User: My target is profilin, an actin-binding protein, from Neoheterodontei, and my binder is a nanobody.

Target sequence: MSWDDHVKSLMKGPGMQMAGIFGMDGNPWAKSAGFNPSVPEVARLVRLVQGGDPGGEGITLCGIKYMYRSPADDGLLTVLSLGGEEKYVCNVCQSTKGVVLGVSLASSAGASREYMDKYKNYLKGIGY

Starting nanobody: QVQLVQSGGGLVQAGGSLRLSCAASVRLSSLLYMGWYRQAPGKQRELVADILFEDDILYADSGKGRFTISRDNAKNTVYLQMNRLKPEDTAVYYCHAKESGSGGKTAWGQGTQVTVSS

Computed backbone of the complex, before any changes:
Amino acid sequence: MSWDDHVKSLMKGPGMQMAGIFGMDGNPWAKSAGFNPSVPEVARLVRLVQGGDPGGEGITLCGIKYMYRSPADDGLLTVLSLGGEEKYVCNVCQSTKGVVLGVSLASSAGASREYMDKYKNYLKGIGY
Amino acid sequence: QVQLVQSGGGLVQAGGSLRLSCAASVRLSSLLYMGWYRQAPGKQRELVADILFEDDILYADSGKGRFTISRDNAKNTVYLQMNRLKPEDTAVYYCHAKESGSGGKTAWGQGTQVTVSS
């Protein structure tokens, strides 16, 4: 089993466009092709999923702006993309040892959020 | 608490096949995951294969292409079909599972010995 195998599994989620698994410092363990968020972008999301104050600064992921709407709940934070023709949600899930990011179509937001929460709990159950 | 009862295993010649079974005390549809670990002498327990909550399947590289995990929902049972066995596959095999939802612990089966002779 590799982190890449987990990312391939994540990519089967409803409306999933991009996915990755990262350390708490924001460094990638694995990510889907073309999903290249910067370390500072991921590290900020890690702080937010841990309950950090969003402040006045915007949220970006791969250079795309996202809106913080509500605090994380049980290690799960959902942010909505701003601008563009297509809308996305990013689900940020804190597992025991890392964070899982999934970017999915906003039309699939409810189903993708449930999928990501279950995957978070799976990783926690196997020690990660 | 989920209870897991294993069967199968034994001694087999290299190149042979075995099927392991693990019966759960609950419906498989109520599980977040169910699958198999193994532990060889002097080594840490390692994942072999898992079935996840939406029937996605993950295999460890060591058994990929030779091992197949499957389930029978009517019998609440998960199987590990092991083909083209090698002496390196010699280990105690443990099934594991956890119910969906927050809280609780992973349950483990009692273990079954697989021994592959050359």

Where does the nanobody sit?

Model: Mainly against two target helices, one bearing Asp5, Ser9 and Lys12, the other Tyr115, Lys118, Tyr119, Asn121 and Tyr122. Its CDR2 loop supplies much of the contact. Numbering is sequential along each chain and follows no antibody scheme. All structures and binding shifts here are computed, with no measurement to confirm them. Each mutant is compared with the baseline, meaning the best design so far.

User: Do Tyr33Pro and Leu52Ile together push the nanobody's affinity up or down?

Model: Far down, by prediction. Binder Tyr33 rests against target Tyr122, and binder Leu52 against target Tyr119 and Tyr122, but the mutant has no reliable placement. Proline may distort CDR1 and isoleucine may fit differently, though their effects can't be separated.

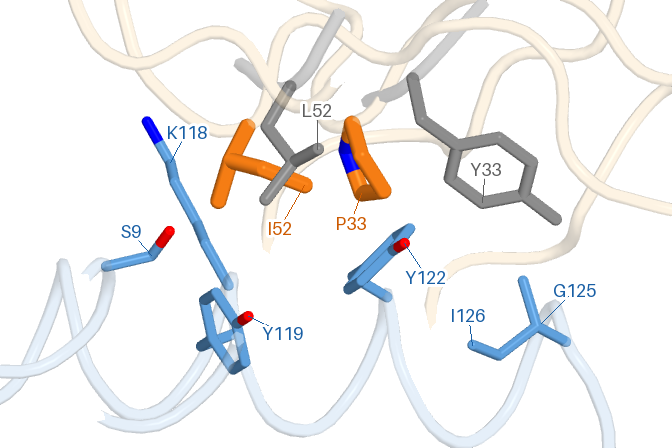
Leu52Ile and Tyr33Pro, with old side chains gray, new ones orange, and target residues including Tyr119 and Tyr122 blue. Throughout, dashed lines are the polar contacts of just the one model drawn; the text follows the consensus of the predictions, so the two can differ.

User: Assume Phe53Asn and Tyr59His are introduced. Is binding predicted to drop?

Model: Yes, steeply. Binder Phe53 nestles among target Tyr115, Lys118 and Tyr119, while binder Tyr59 only grazes target Met1 and Asp5. No convincing complex emerges for the mutant. Losing the well-packed ring seems the likelier cause, but neither change is isolated.

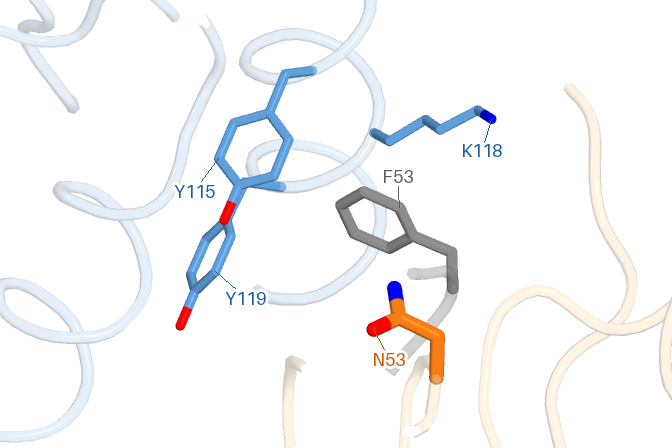
Phe53Asn laid onto the baseline pose, beside target Tyr115, Lys118 and Tyr119.

User: Up, down, or flat: binding after Leu52Arg?

Model: Up, in the prediction. Leucine only lies against target Tyr119 and Tyr122. Arginine still leans on Tyr122 and hydrogen-bonds to both tyrosines and target Ser9, so its long stem and polar tip probably suit this mix of rings and hydroxyls.

Elsewhere, binder Leu32 reaches target Tyr122, and binder His96 hydrogen-bonds to the target's Gly125 backbone. Binder Asp56 and Leu58 lose their packing against target Lys12 and Tyr122, respectively. This mutant becomes the baseline.

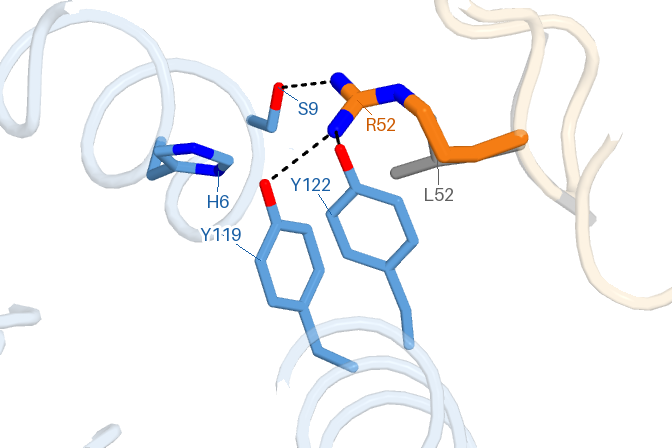
Leu52Arg with target His6, Ser9, Tyr119 and Tyr122.

User: Would a mutant with Asp50Glu and Arg52Ile lose grip on the target?

Model: Yes, its predicted grip loosens greatly. Binder Asp50 touches and hydrogen-bonds to target Tyr122, which binder Arg52 also holds. The mutant's position is uncertain. Glutamate may be too long, and isoleucine's side chain cannot form arginine's hydrogen bonds, so either could be responsible.

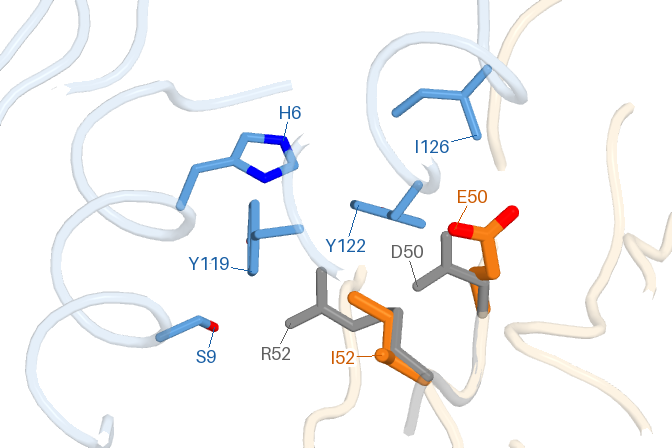
Arg52Ile and Asp50Glu laid onto the baseline pose, near target Ser9, Tyr119 and Tyr122.

User: Is Asp56Val likely to harm binding?

Model: Yes, severe harm is predicted. Binder Asp56 forms a salt bridge with target Lys12 and a hydrogen bond with target Ser9. Valine's side chain can make neither, and no dependable pose is found, suggesting that this polar spot favors an acidic partner.

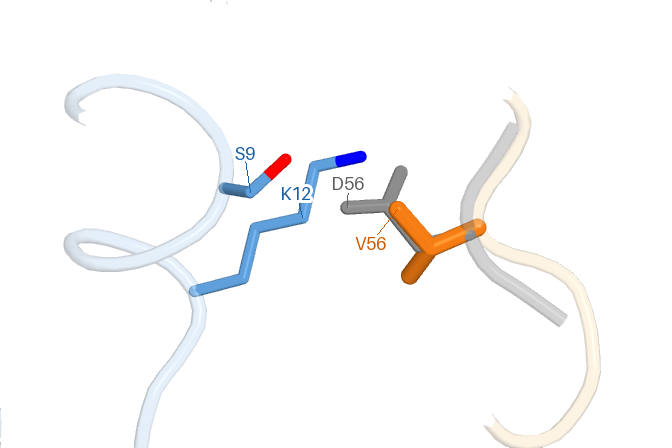
Asp56Val overlaid on the baseline pose, with target Ser9 and Lys12.

User: Suppose Asp50Asn goes into the binder. What happens to binding?

Model: It is expected to weaken sharply. Aspartate hydrogen-bonds to target Tyr122, whereas the asparagine mutant can't be placed with confidence. The two side chains are nearly the same size, so the charged carboxylate is probably the better partner for that tyrosine's hydroxyl.

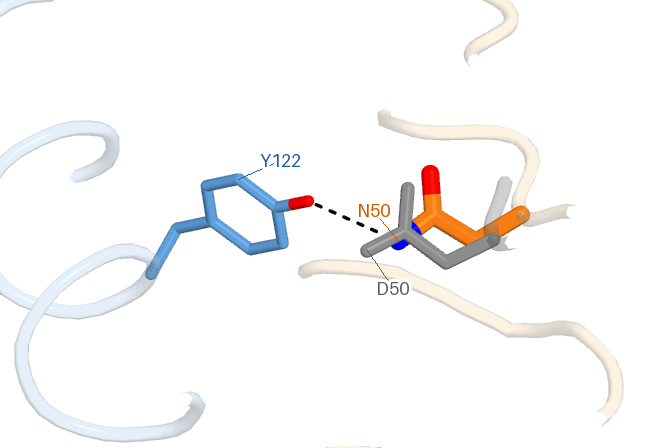
Asp50Asn beside target Tyr122.

User: Which way do you expect Tyr33Phe with Phe53Leu to move affinity?

Model: Down, by a wide predicted margin. In this baseline, binder Tyr33 contacts target Tyr122, Gly125 and Ile126 and hydrogen-bonds to the Gly125 backbone. The mutant lacks both that tyrosine's hydroxyl and the binder's ring at 53, and has no trustworthy pose. Either loss could matter.

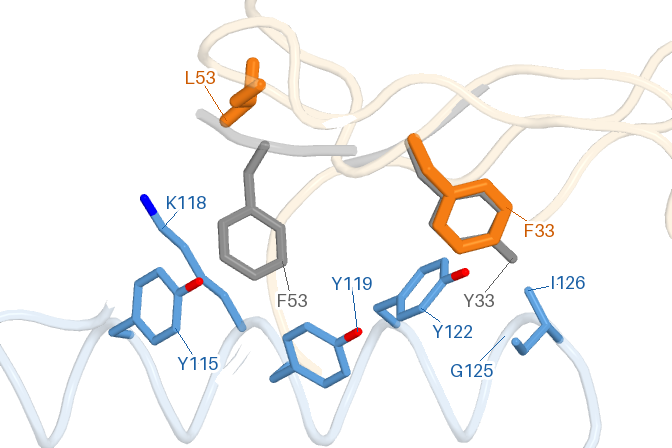
Tyr33Phe and Phe53Leu laid onto the baseline pose, with target Tyr115, Tyr119, Tyr122 and Gly125.

User: With Lys98His and Ser102Asn, is binding predicted to drop?

Model: Yes, it is predicted to fall a long way. In the binder's CDR3, Lys98 lies against target Asn121 and Ser102 just brushes target Asp74. The mutant has no clear binding position, and these modest contacts don't explain so large a loss.

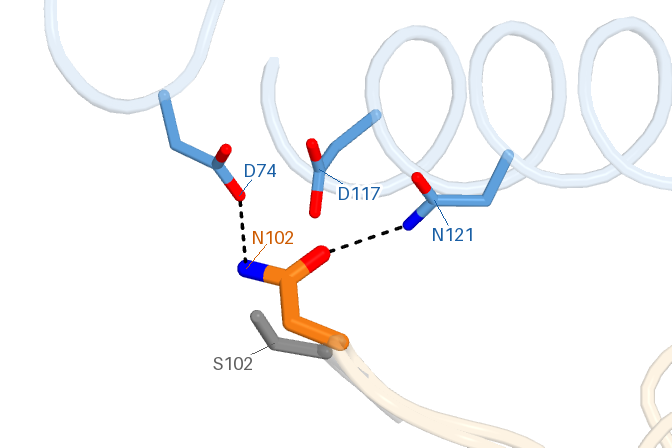
Ser102Asn with target Asp74, Asp117 and Asn121.

User: After Phe53Tyr, is binding up, down, or flat?

Model: Far down, as computed. Tyrosine keeps the ring that sits among target Tyr115, Lys118 and Tyr119, yet no reliable complex results. Its added hydroxyl may crowd that patch or be buried without a partner.

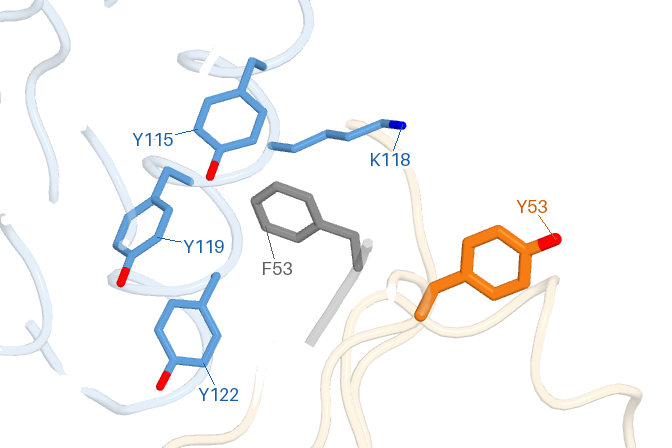
Phe53Tyr overlaid on the baseline pose, among target Tyr115, Lys118, Tyr119 and Tyr122.

User: Would the Phe53Ile mutant lose its hold?

Model: Yes, its modelled hold is much looser. Isoleucine stays hydrophobic, but the mutant finds no settled pose. A short, branched side chain probably can't cover the target's tyrosines and lysine stem as a flat phenyl ring does.

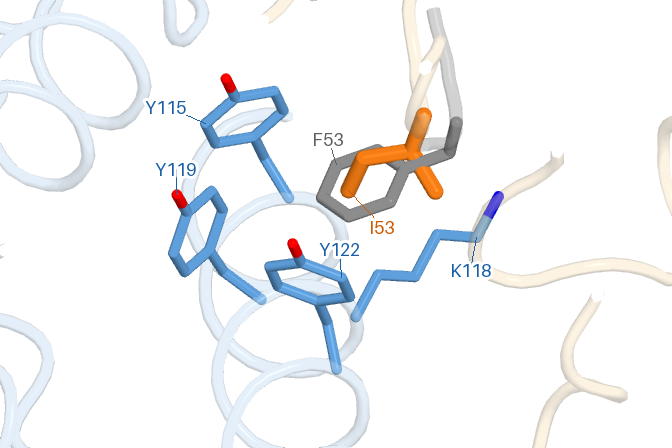
Phe53Ile with target Tyr115, Lys118, Tyr119 and Tyr122.

User: Are Arg52Leu and Lys98Arg together likely to be harmful?

Model: Yes, very harmful by prediction. Leucine gives up binder Arg52's hydrogen bonds, and the other change alters the residue lying against target Asn121. The mutant can't be positioned reliably. Leucine is already the poorer option at 52, though the bulkier tip at 98 may contribute.

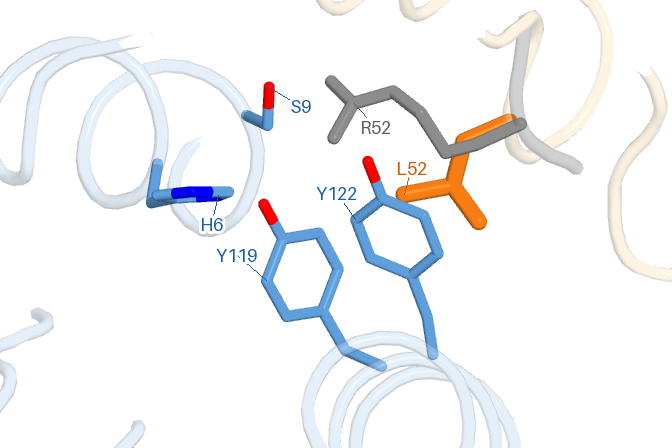
Arg52Leu with target His6, Ser9, Tyr119 and Tyr122.

User: Suppose the binder takes Leu58Phe and Ser102Arg. What happens?

Model: Binding is predicted to improve. Binder Leu58 touches target Asp5 and His6, while phenylalanine covers target Met1 and Asp5. Where serine hardly reaches target Asp74, binder Arg102 rests against it and forms salt bridges with both it and target Asp73. That charge pairing plausibly helps, although the gain belongs to the two changes jointly.

Binder Arg52 and Thr106 also gain contact with target Met1 and Gly125, respectively. Hydrogen bonds from binder Arg52 to target Tyr119 and binder Asp56 to target Ser9 disappear, as does binder Lys64's salt bridge with target Asp5. Both changes join Leu52Arg in the baseline.

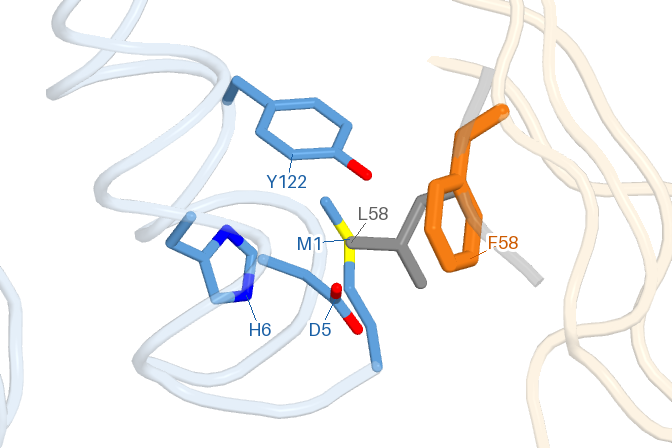
Leu58Phe with target Met1, Asp5, His6 and Tyr122.

User: Do Tyr33Asn and Arg102Gly send affinity up or down?

Model: Predicted affinity goes far down. Asparagine lacks the ring that meets target Tyr122, Gly125 and Ile126, and glycine can't bridge to target Asp73 and Asp74. No credible pose remains, and either loss may contribute.

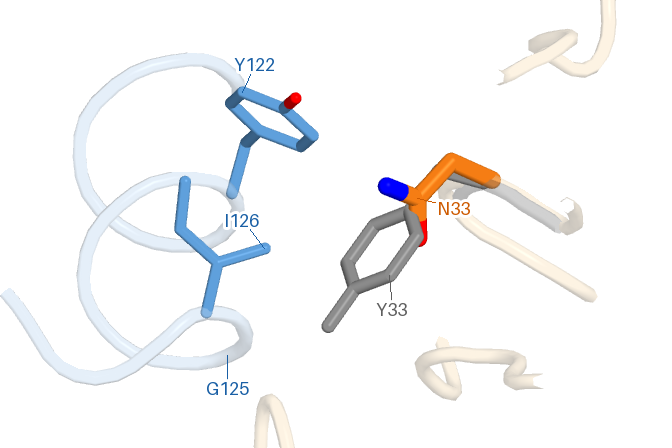
Tyr33Asn laid onto the baseline pose, with target Tyr122, Gly125 and Ile126.

User: Assume Arg102His alone. Does predicted binding drop?

Model: Yes, a large drop is predicted. Histidine is shorter and mostly neutral, so it probably can't keep the salt bridges to target Asp73 and Asp74. The mutant's placement is unresolved, which those contacts only partly explain, since earlier baselines manage with serine here.

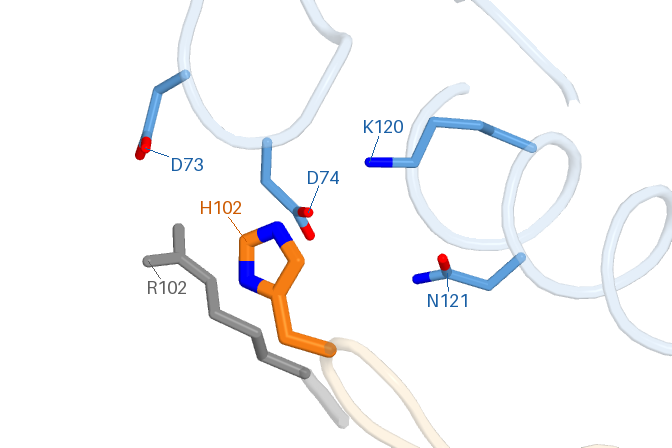
Arg102His overlaid on the baseline pose, near target Asp73, Asp74, Lys120 and Asn121.

User: Up, down, or flat with Arg52Lys and Thr106Glu?

Model: Down heavily, in the prediction. Lysine lies against target Tyr119 and Tyr122 but lacks arginine's hydrogen bonds to target Ser9 and Tyr122 and its contact with target Met1. Glutamate only skims target Gly125, where threonine sits snugly. Binder Glu54, His96 and Lys98 lose contacts too. Positive charge alone may be insufficient at 52, though the second change clouds that inference.

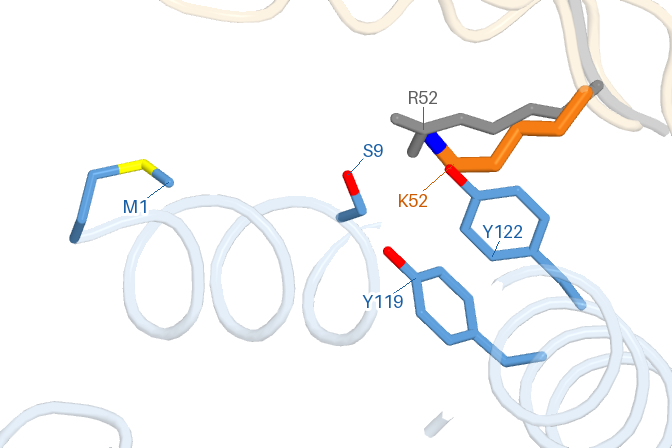
Arg52Lys with target Met1, Ser9, Tyr119 and Tyr122.

User: Would Arg52Ile with Phe53Asp loosen the binder's grip?

Model: Yes, the computed grip is far weaker. The nanobody adopts a different pose, with its Ile52 against target Lys31 and Ala33 and its Asp53 in a salt bridge with target Lys8. Both positions leave the tyrosine-rich helix, and the new contacts apparently don't compensate.

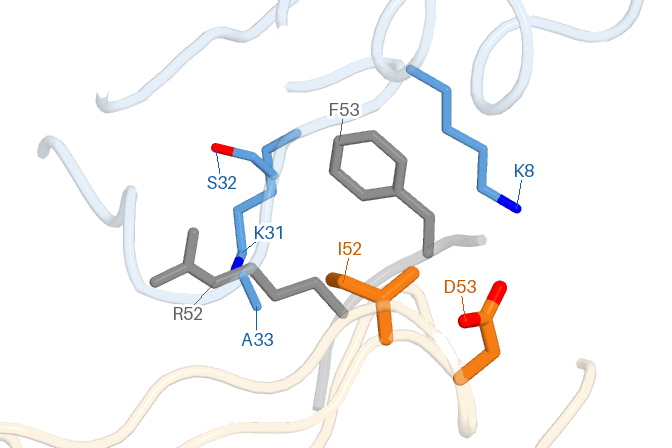
Arg52Ile and Phe53Asp, with the old binder laid onto the new pose, near target Lys8, Lys31 and Ala33.

User: Which design comes out best overall?

Model: The one carrying Leu52Arg, Leu58Phe and Ser102Arg. It is predicted to bind far better than the start, and its interface is modelled with confidence.

Final sequence: QVQLVQSGGGLVQAGGSLRLSCAASVRLSSLLYMGWYRQAPGKQRELVADIRFEDDIFYADSGKGRFTISRDNAKNTVYLQMNRLKPEDTAVYYCHAKESGRGGKTAWGQGTQVTVSS

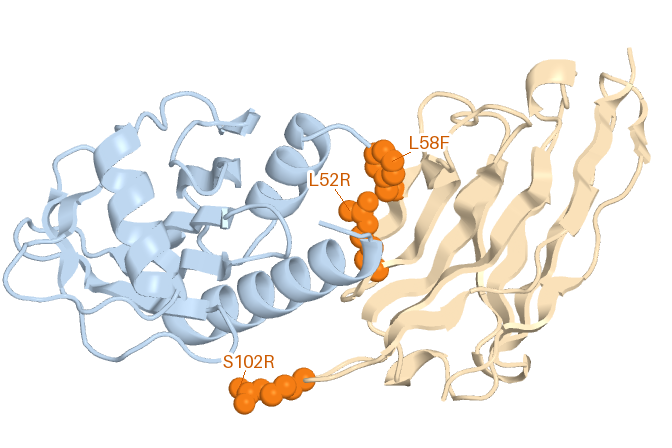
The whole final complex, with the target pale blue, the binder pale orange, and side chains that differ from the start as orange spheres.

User: What does this target want from a binder?

Model: The predictions favor close packing and hydrogen bonds around its tyrosine-rich helix. That means a plain phenyl ring at binder position 53 against target Tyr115, Lys118 and Tyr119, with binder Tyr33, Asp50 and Arg52 gathered around target Tyr122. Arg52 also reaches target Ser9, while binder Tyr33 and His96 hydrogen-bond to the target's Gly125 backbone.

Around that core, they favor complementary charges: binder Asp56 for target Lys12, and binder Arg102 for target Asp73 and Asp74. Binder Phe58 fits against target Met1 and Asp5, though its own contribution is unknown.

They disfavor neutralizing binder positions 50, 56 or 102, and putting a hydroxyl-bearing ring or a branched aliphatic side chain at 53. Replacements of binder Tyr33, Arg52 or Lys98 also fare poorly, though always alongside another change. Even conservative swaps can carry a large predicted cost on this surface.